Scientist: The target is a VPS37 C-terminal domain-containing protein from Platyhelminthes: MSGNQDDIDDKEQGNIQSSASVLSDISILNIAKALTENDMRVFLLLNIPLTICINNYEEMRTFNQREAAFSQKTLMYWKKLRETVKDDIKIAELEYALRQSDHKELADILVERNRMNLEITRDLLQK

The starting antibody Fv, numbered sequentially along each chain, is: VH: EVTLKESGPALVKPTQTLTLTCTFSGFSLSTGFFAAGWIRQPPGKALEWLANIISGDIKAYNPSLKNRLTISKDTSKNQVVLTMTNMDPVDTATYYCARISVKGFEVWGQGTMVTVSS VL: DIQMTQSPSSLSASVGDRVTITCLASEDIYKLLAWYQQKPGKAPKLLIYAADKLASGVPSRFSGSGSGTDYTLTISSLQPEDFATYYCQQYKTTPLTFGGGTKVEIK

The two are predicted to dock like this:
Amino acid sequence: MSGNQDDIDDKEQGNIQSSASVLSDISILNIAKALTENDMRVFLLLNIPLTICINNYEEMRTFNQREAAFSQKTLMYWKKLRETVKDDIKIAELEYALRQSDHKELADILVERNRMNLEITRDLLQK
Amino acid sequence: EVTLKESGPALVKPTQTLTLTCTFSGFSLSTGFFAAGWIRQPPGKALEWLANIISGDIKAYNPSLKNRLTISKDTSKNQVVLTMTNMDPVDTATYYCARISVKGFEVWGQGTMVTVSS
Amino acid sequence: DIQMTQSPSSLSASVGDRVTITCLASEDIYKLLAWYQQKPGKAPKLLIYAADKLASGVPSRFSGSGSGTDYTLTISSLQPEDFATYYCQQYKTTPLTFGGGTKVEIK
């Protein structure tokens, strides 16, 4: 297919997915829920700006939010920053960051769910 | 009010290791979130970022220098420490530490001039 | 690495002049850009963060604008204390990088 991938035609009905299910908002929020403030290395490996990490951390502390709020806001910011990047590149970056930060099991879930073209759901994360 | 002051040797011989300290006043490194960095400036030239450190022992380094740099904190002295190995005359610069906030490098030390020569 | 190309490298201006300095990023930095002022023998001072937000205590004659790759610092009416070197700096991604600087001199 040449040209722009934004033109999804209804005639291509069925389980056609033009974007990766593991990068959906639900999937990203669930991945982030498994991360804590101690997982700042994941965010650094994803090249999320330090000032954004500081802002989200201070916001969590100031408003007495759960740790998941920090990680979820920060990883959603990464998704926004990378919205023009091909999905397979983003998935590879996320897998690498997770594996390098002692999150092998979460990285394995990411890879397997991506192969199945399915979202990452809360029940898979068992914590 | 938070202030920062750099200290270290003014003169270093080539191949030696430079150790610089950044002393915080008005803030305790042991009791809160902090982020700090080091930036250098060769005479008459632009600023160059070296390293950042964040609470929880999270560190980032300029990759052009990362094999030479180590950043750490010493909470007992309320200091952030930068070590740079194998100094060379091209490393002659003013070295600054700065506190990082949501606004960026918001508070800077006065800087310390380090000359590398025989 | 994101390269920051700052122009001009120097300029001469008179008190009261409107001064404009530009900074080009090698890729979209999503307004994650700061401007610093540095006087001889002194540490840099933060003027602008997030491309267009004034740091505390910075006079309103300083303003920042831009998006994407193109950013501008404007001094609406140059004052004697504004003769300095100005640096832009991106903080989207490490390594953090600065522009080459713009020296603003008395005409």

Colleague: All structures and outcomes here come from computer predictions, with nothing measured in a lab.

Scientist: Does light-chain K92F reduce binding to the target?

Colleague: No, it greatly increases predicted binding. With lysine at this CDR-L3 position, the antibody cannot be placed reliably on the target. With phenylalanine it can, and the ring rests against target P49 and L81. That nonpolar patch probably suits an aromatic ring better than a charged side chain. This mutant becomes the parent sequence.

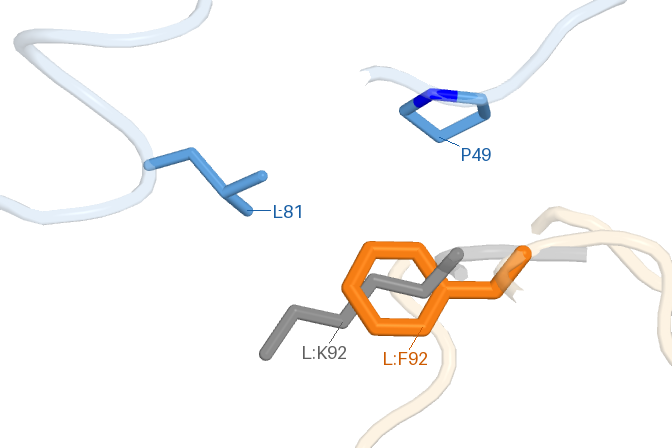
Light-chain K92F is shown with target P49 and L81, with the old side chain gray, the new one orange and target residues blue. Dashes in these pictures mark polar contacts in a single prediction; the text goes by what most predictions agree on, which may be fewer bonds.

Scientist: Before I put heavy-chain D57E on the order sheet, tell me: does it hurt binding?

Colleague: Yes, predicted binding suffers. Aspartate and glutamate alike only graze target R41 from CDR-H2. The replacement keeps the charge and adds length without improving that contact, and the contacts don't explain the loss. The parent sequence keeps aspartate.

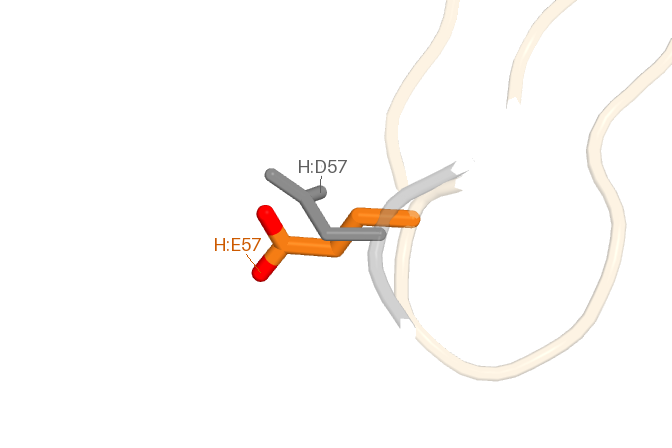
Heavy-chain D57E is shown with no target residue near enough to draw.

Scientist: I'm thinking about heavy-chain V102A. Worth it?

Colleague: Probably, yes. A gain in binding is predicted. This CDR-H3 residue lies against target I54 and N55 both before and after the replacement. Alanine may fit against that helix more comfortably than branched valine, though the contacts alone don't establish why. It joins the parent sequence.

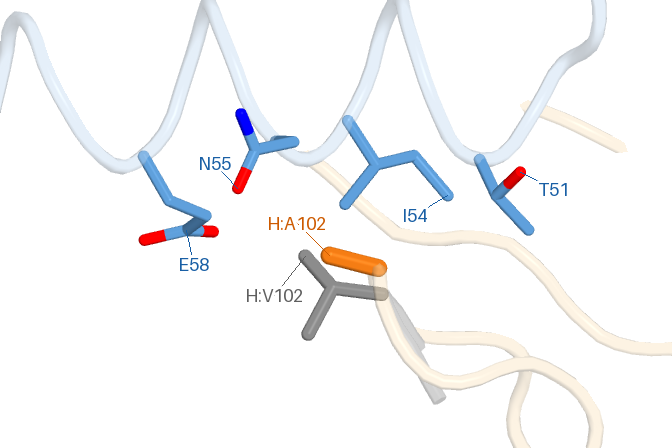
Heavy-chain V102A is shown beside target T51, I54, N55 and E58.

Scientist: Does light-chain L32E weaken binding?

Colleague: Yes, it is predicted to. The CDR-L1 leucine nestles against target P49 and I52. Glutamate keeps the I52 contact and forms a hydrogen bond to target T51, but loses P49. The new bond apparently doesn't repay the cost of lost packing and a charge beside nonpolar residues. Leucine stays.

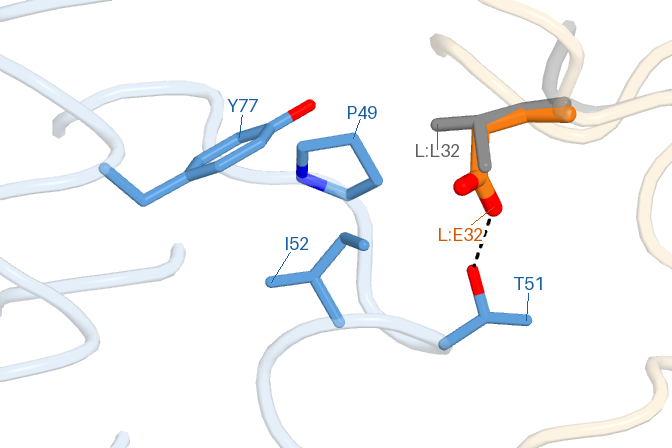
Light-chain L32E appears with target P49, T51, I52 and Y77.

Scientist: Before I order heavy-chain A35L, does it hurt binding?

Colleague: Yes, predicted binding suffers badly. The CDR-H1 alanine only brushes target L50 and I54, whereas leucine presses against them, and heavy-chain I54 also gains contact with target L44. More contact need not mean a better fit: the extra bulk may disturb how the neighboring loops sit. Alanine stays.

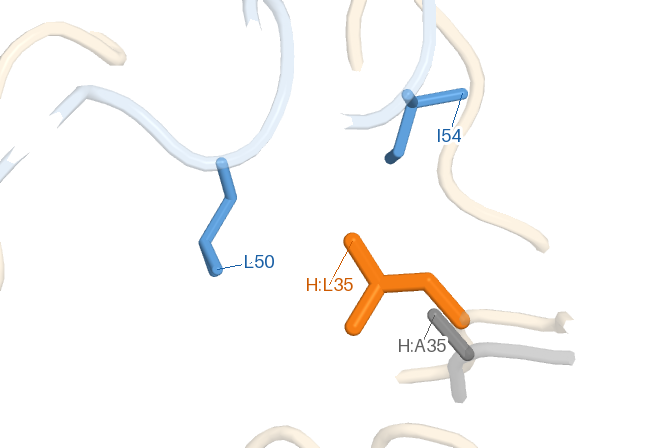
Heavy-chain A35L is drawn with target L50 and I54.

Scientist: What about heavy-chain A35I? Worth it?

Colleague: Probably not; binding is predicted to fall sharply. Where alanine lies lightly by target L50 and I54, this mutant has no reliable placement, so its contacts can't be read. Together with the leucine result, that suggests there is little room here. The parent sequence is unchanged.

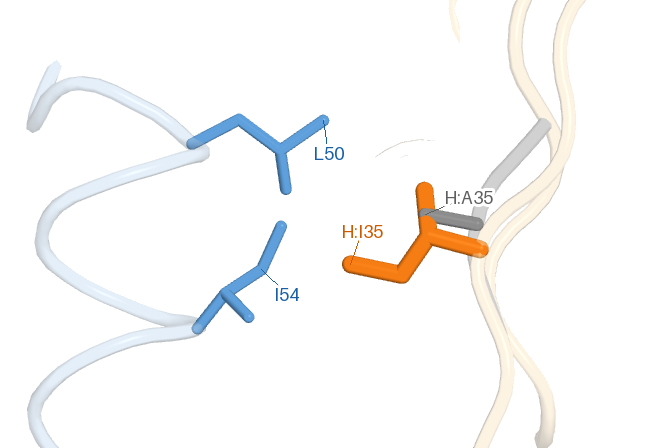
Heavy-chain A35I is drawn with target L50 and I54.

Scientist: Does heavy-chain S101Y reduce binding?

Colleague: Yes, a large drop is predicted. Like serine, tyrosine at this CDR-H3 position only skims target T51 and I54, but contacts shift elsewhere. Heavy-chain I54 and I100 gain packing against target L44 and I54, respectively, and heavy-chain D57 gains a backbone hydrogen bond with target R41. Meanwhile, light-chain L32 loses target I52, and light-chain F92 loses target P49. The large ring may tilt the antibody at the light chain's expense. Serine stays.

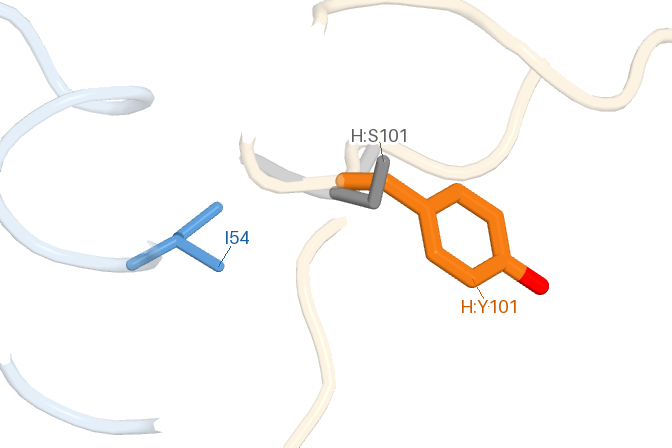
Heavy-chain S101Y is shown next to target I54.

Scientist: Before heavy-chain F33G goes on the order sheet, does it hurt binding?

Colleague: Yes, binding is expected to suffer. The CDR-H1 phenylalanine lies across target M40, I54 and Y57, while glycine keeps only faint contact with I54 and Y57. Removing the side chain probably leaves this hydrophobic surface uncovered and may loosen the loop. Phenylalanine stays.

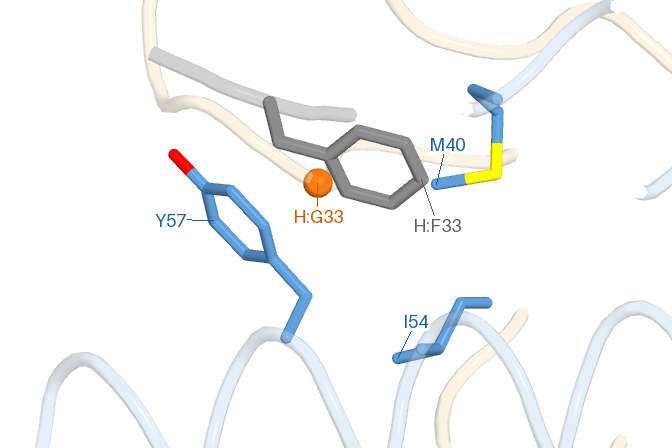
Heavy-chain F33G appears with target M40, I54 and Y57.

Scientist: I'm considering heavy-chain I54Q. Is it worthwhile?

Colleague: Probably not; binding is predicted to fall. This CDR-H2 isoleucine sits against target L50, and glutamine meets target L44 instead. Leucine side chains offer an amide no hydrogen-bonding partner, so a hydrophobic residue is likely the better match. Isoleucine stays.

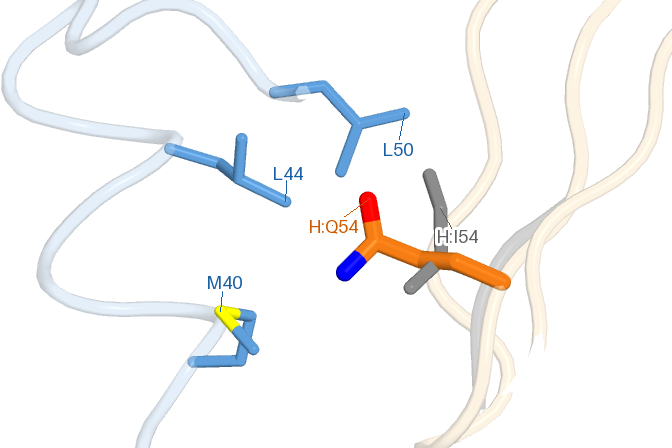
Heavy-chain I54Q is shown with target M40, L44 and L50.

Scientist: Does heavy-chain A60Q reduce binding?

Colleague: No, it increases predicted binding. The CDR-H2 alanine makes no consistent contact with the target, while the longer glutamine just reaches target L44 and L50. It may cover the edge of that patch with its amide still in water, but such light contact is a thin explanation. The parent sequence takes this replacement.

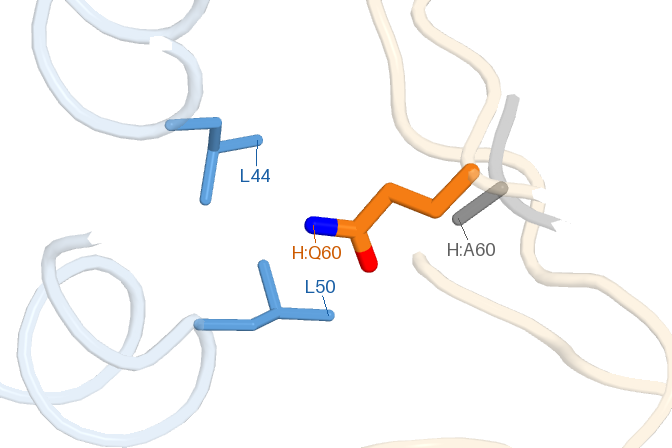
Heavy-chain A60Q is drawn beside target L44 and L50.

Scientist: Before I order heavy-chain F33I, tell me: does it hurt binding?

Colleague: No, it's predicted to be essentially neutral. Isoleucine keeps phenylalanine's contacts with target M40 and Y57 and trades target I54 for E37. Set beside the glycine mutant, this suggests that hydrophobic bulk matters more here than an aromatic ring. With no clear gain, the parent sequence keeps phenylalanine.

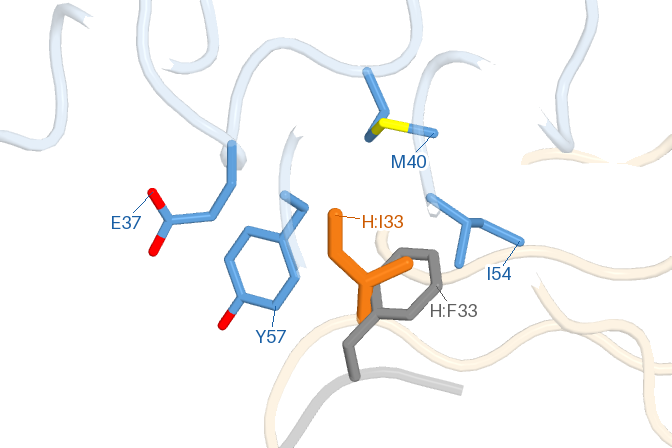
Heavy-chain F33I appears with target E37, M40, I54 and Y57.

Scientist: I'm thinking about light-chain L32P. Worth it?

Colleague: Probably not; a steep fall in binding is predicted. Leucine's packing against target P49 and I52 dwindles to a glancing contact with P49. Proline has less reach and constrains the backbone, which may also distort CDR-L1. Leucine remains.

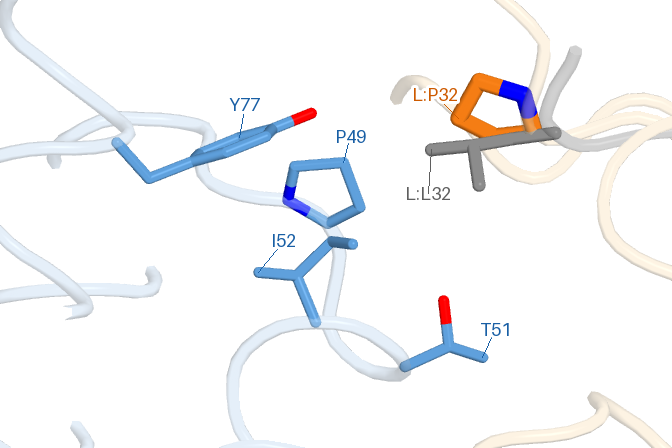
Light-chain L32P is shown with target P49, T51, I52 and Y77.

Scientist: Does light-chain L32I reduce binding?

Colleague: No, predicted binding holds. Isoleucine gives up leucine's contact with target I52 but stays against target P49. Since glutamate and proline both lose close contact with P49, nonpolar packing there may be what counts most. The parent sequence still keeps leucine.

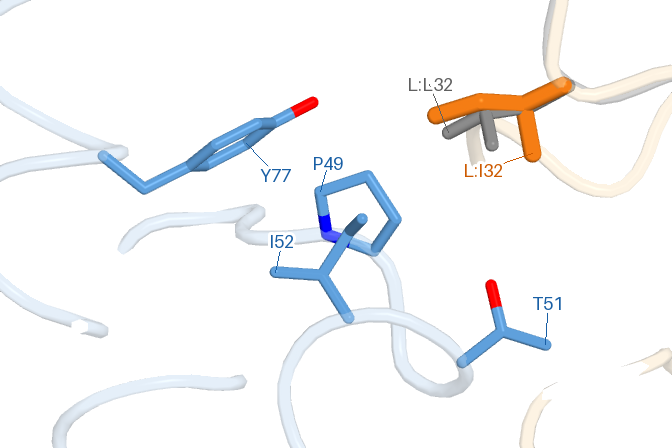
Light-chain L32I is shown with target P49, T51, I52 and Y77.

Scientist: Before I add light-chain Y91T to the order, does it hurt binding?

Colleague: No, it's actually predicted to help. The CDR-L3 tyrosine leans on target T51, whereas threonine only brushes target P49 and T51. Elsewhere, heavy-chain I54 gains packing against target L44, as does heavy-chain A102 against target I54. The smaller side chain may let the heavy chain settle more snugly. This replacement enters the parent sequence.

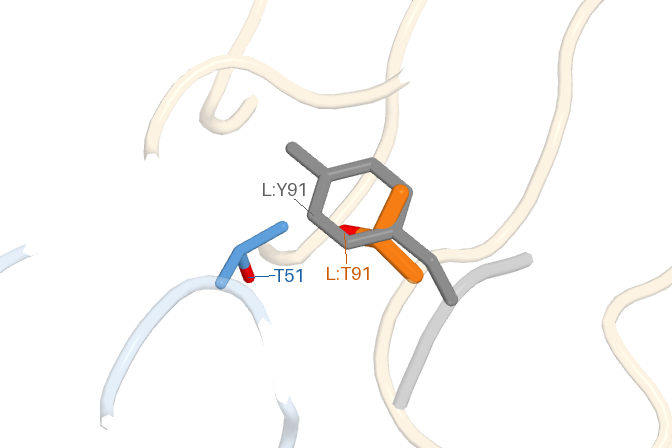
Light-chain Y91T is drawn next to target T51.

Scientist: And heavy-chain S101P, is that worth it?

Colleague: Probably not; binding is predicted to fall. Proline keeps serine's faint contacts with target T51 and I54 and adds an equally faint one with target E58. Those contacts don't explain the loss, though both proline and tyrosine may upset a CDR-H3 shape that serine allows. Serine stays.

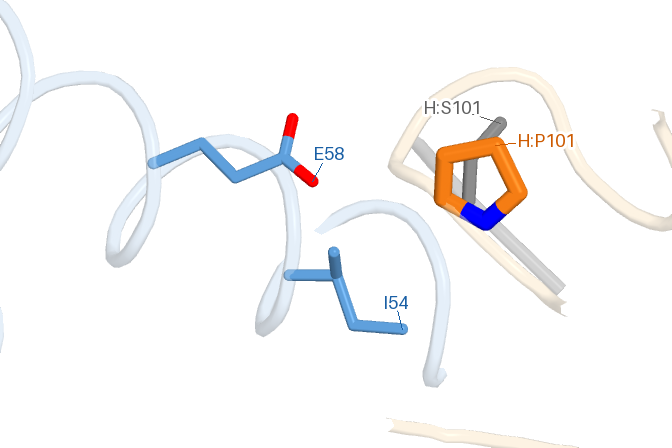
Heavy-chain S101P appears beside target I54 and E58.

Scientist: Which sequence comes out best overall?

Colleague: The one combining light-chain K92F and Y91T with heavy-chain V102A and A60Q. Its predicted binding is far better than the starting antibody's, and its interface is modelled with confidence: VH: EVTLKESGPALVKPTQTLTLTCTFSGFSLSTGFFAAGWIRQPPGKALEWLANIISGDIKQYNPSLKNRLTISKDTSKNQVVLTMTNMDPVDTATYYCARISAKGFEVWGQGTMVTVSS VL: DIQMTQSPSSLSASVGDRVTITCLASEDIYKLLAWYQQKPGKAPKLLIYAADKLASGVPSRFSGSGSGTDYTLTISSLQPEDFATYYCQQTFTTPLTFGGGTKVEIK

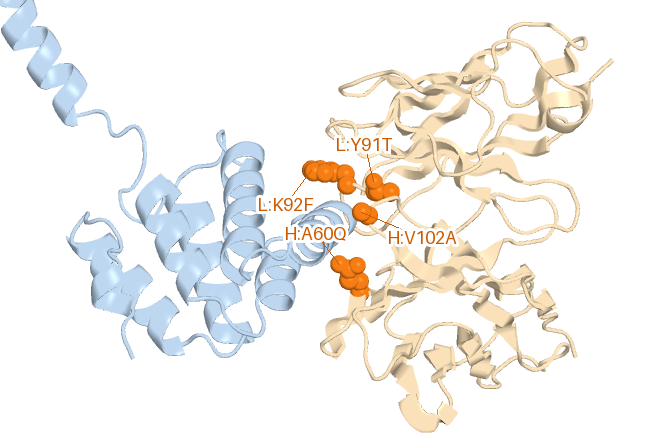
The whole final complex is shown with the target pale blue, the binder pale orange and side chains that differ from the start as orange spheres.

Scientist: So what does this target want from a binder?

Colleague: The predictions favor hydrophobic coverage of a largely helical surface. On the light chain, that means phenylalanine at 92 against target P49 and L81, and leucine or isoleucine at 32 against target P49. On the heavy chain, it means phenylalanine or isoleucine at 33 against target M40 and Y57, and isoleucine at 54 against target L44 and L50.

Backbone hydrogen bonds link heavy-chain G56 and D57 to target R41, with aspartate preferred over glutamate at 57. Heavy-chain I58 meets target M40, R41 and L44, heavy-chain I100 meets target L50, and light-chain Y30 meets target L81, though no mutant tests those side chains.

Around these contacts, the predictions favor small residues: alanine at heavy-chain 35 and 102, serine at heavy-chain 101 and threonine at light-chain 91. At heavy-chain 60, they prefer the longer glutamine. They argue against bulk at heavy-chain 35 or 101, proline at heavy-chain 101 or light-chain 32, glycine at heavy-chain 33, and charged or polar side chains in place of the main hydrophobic contacts.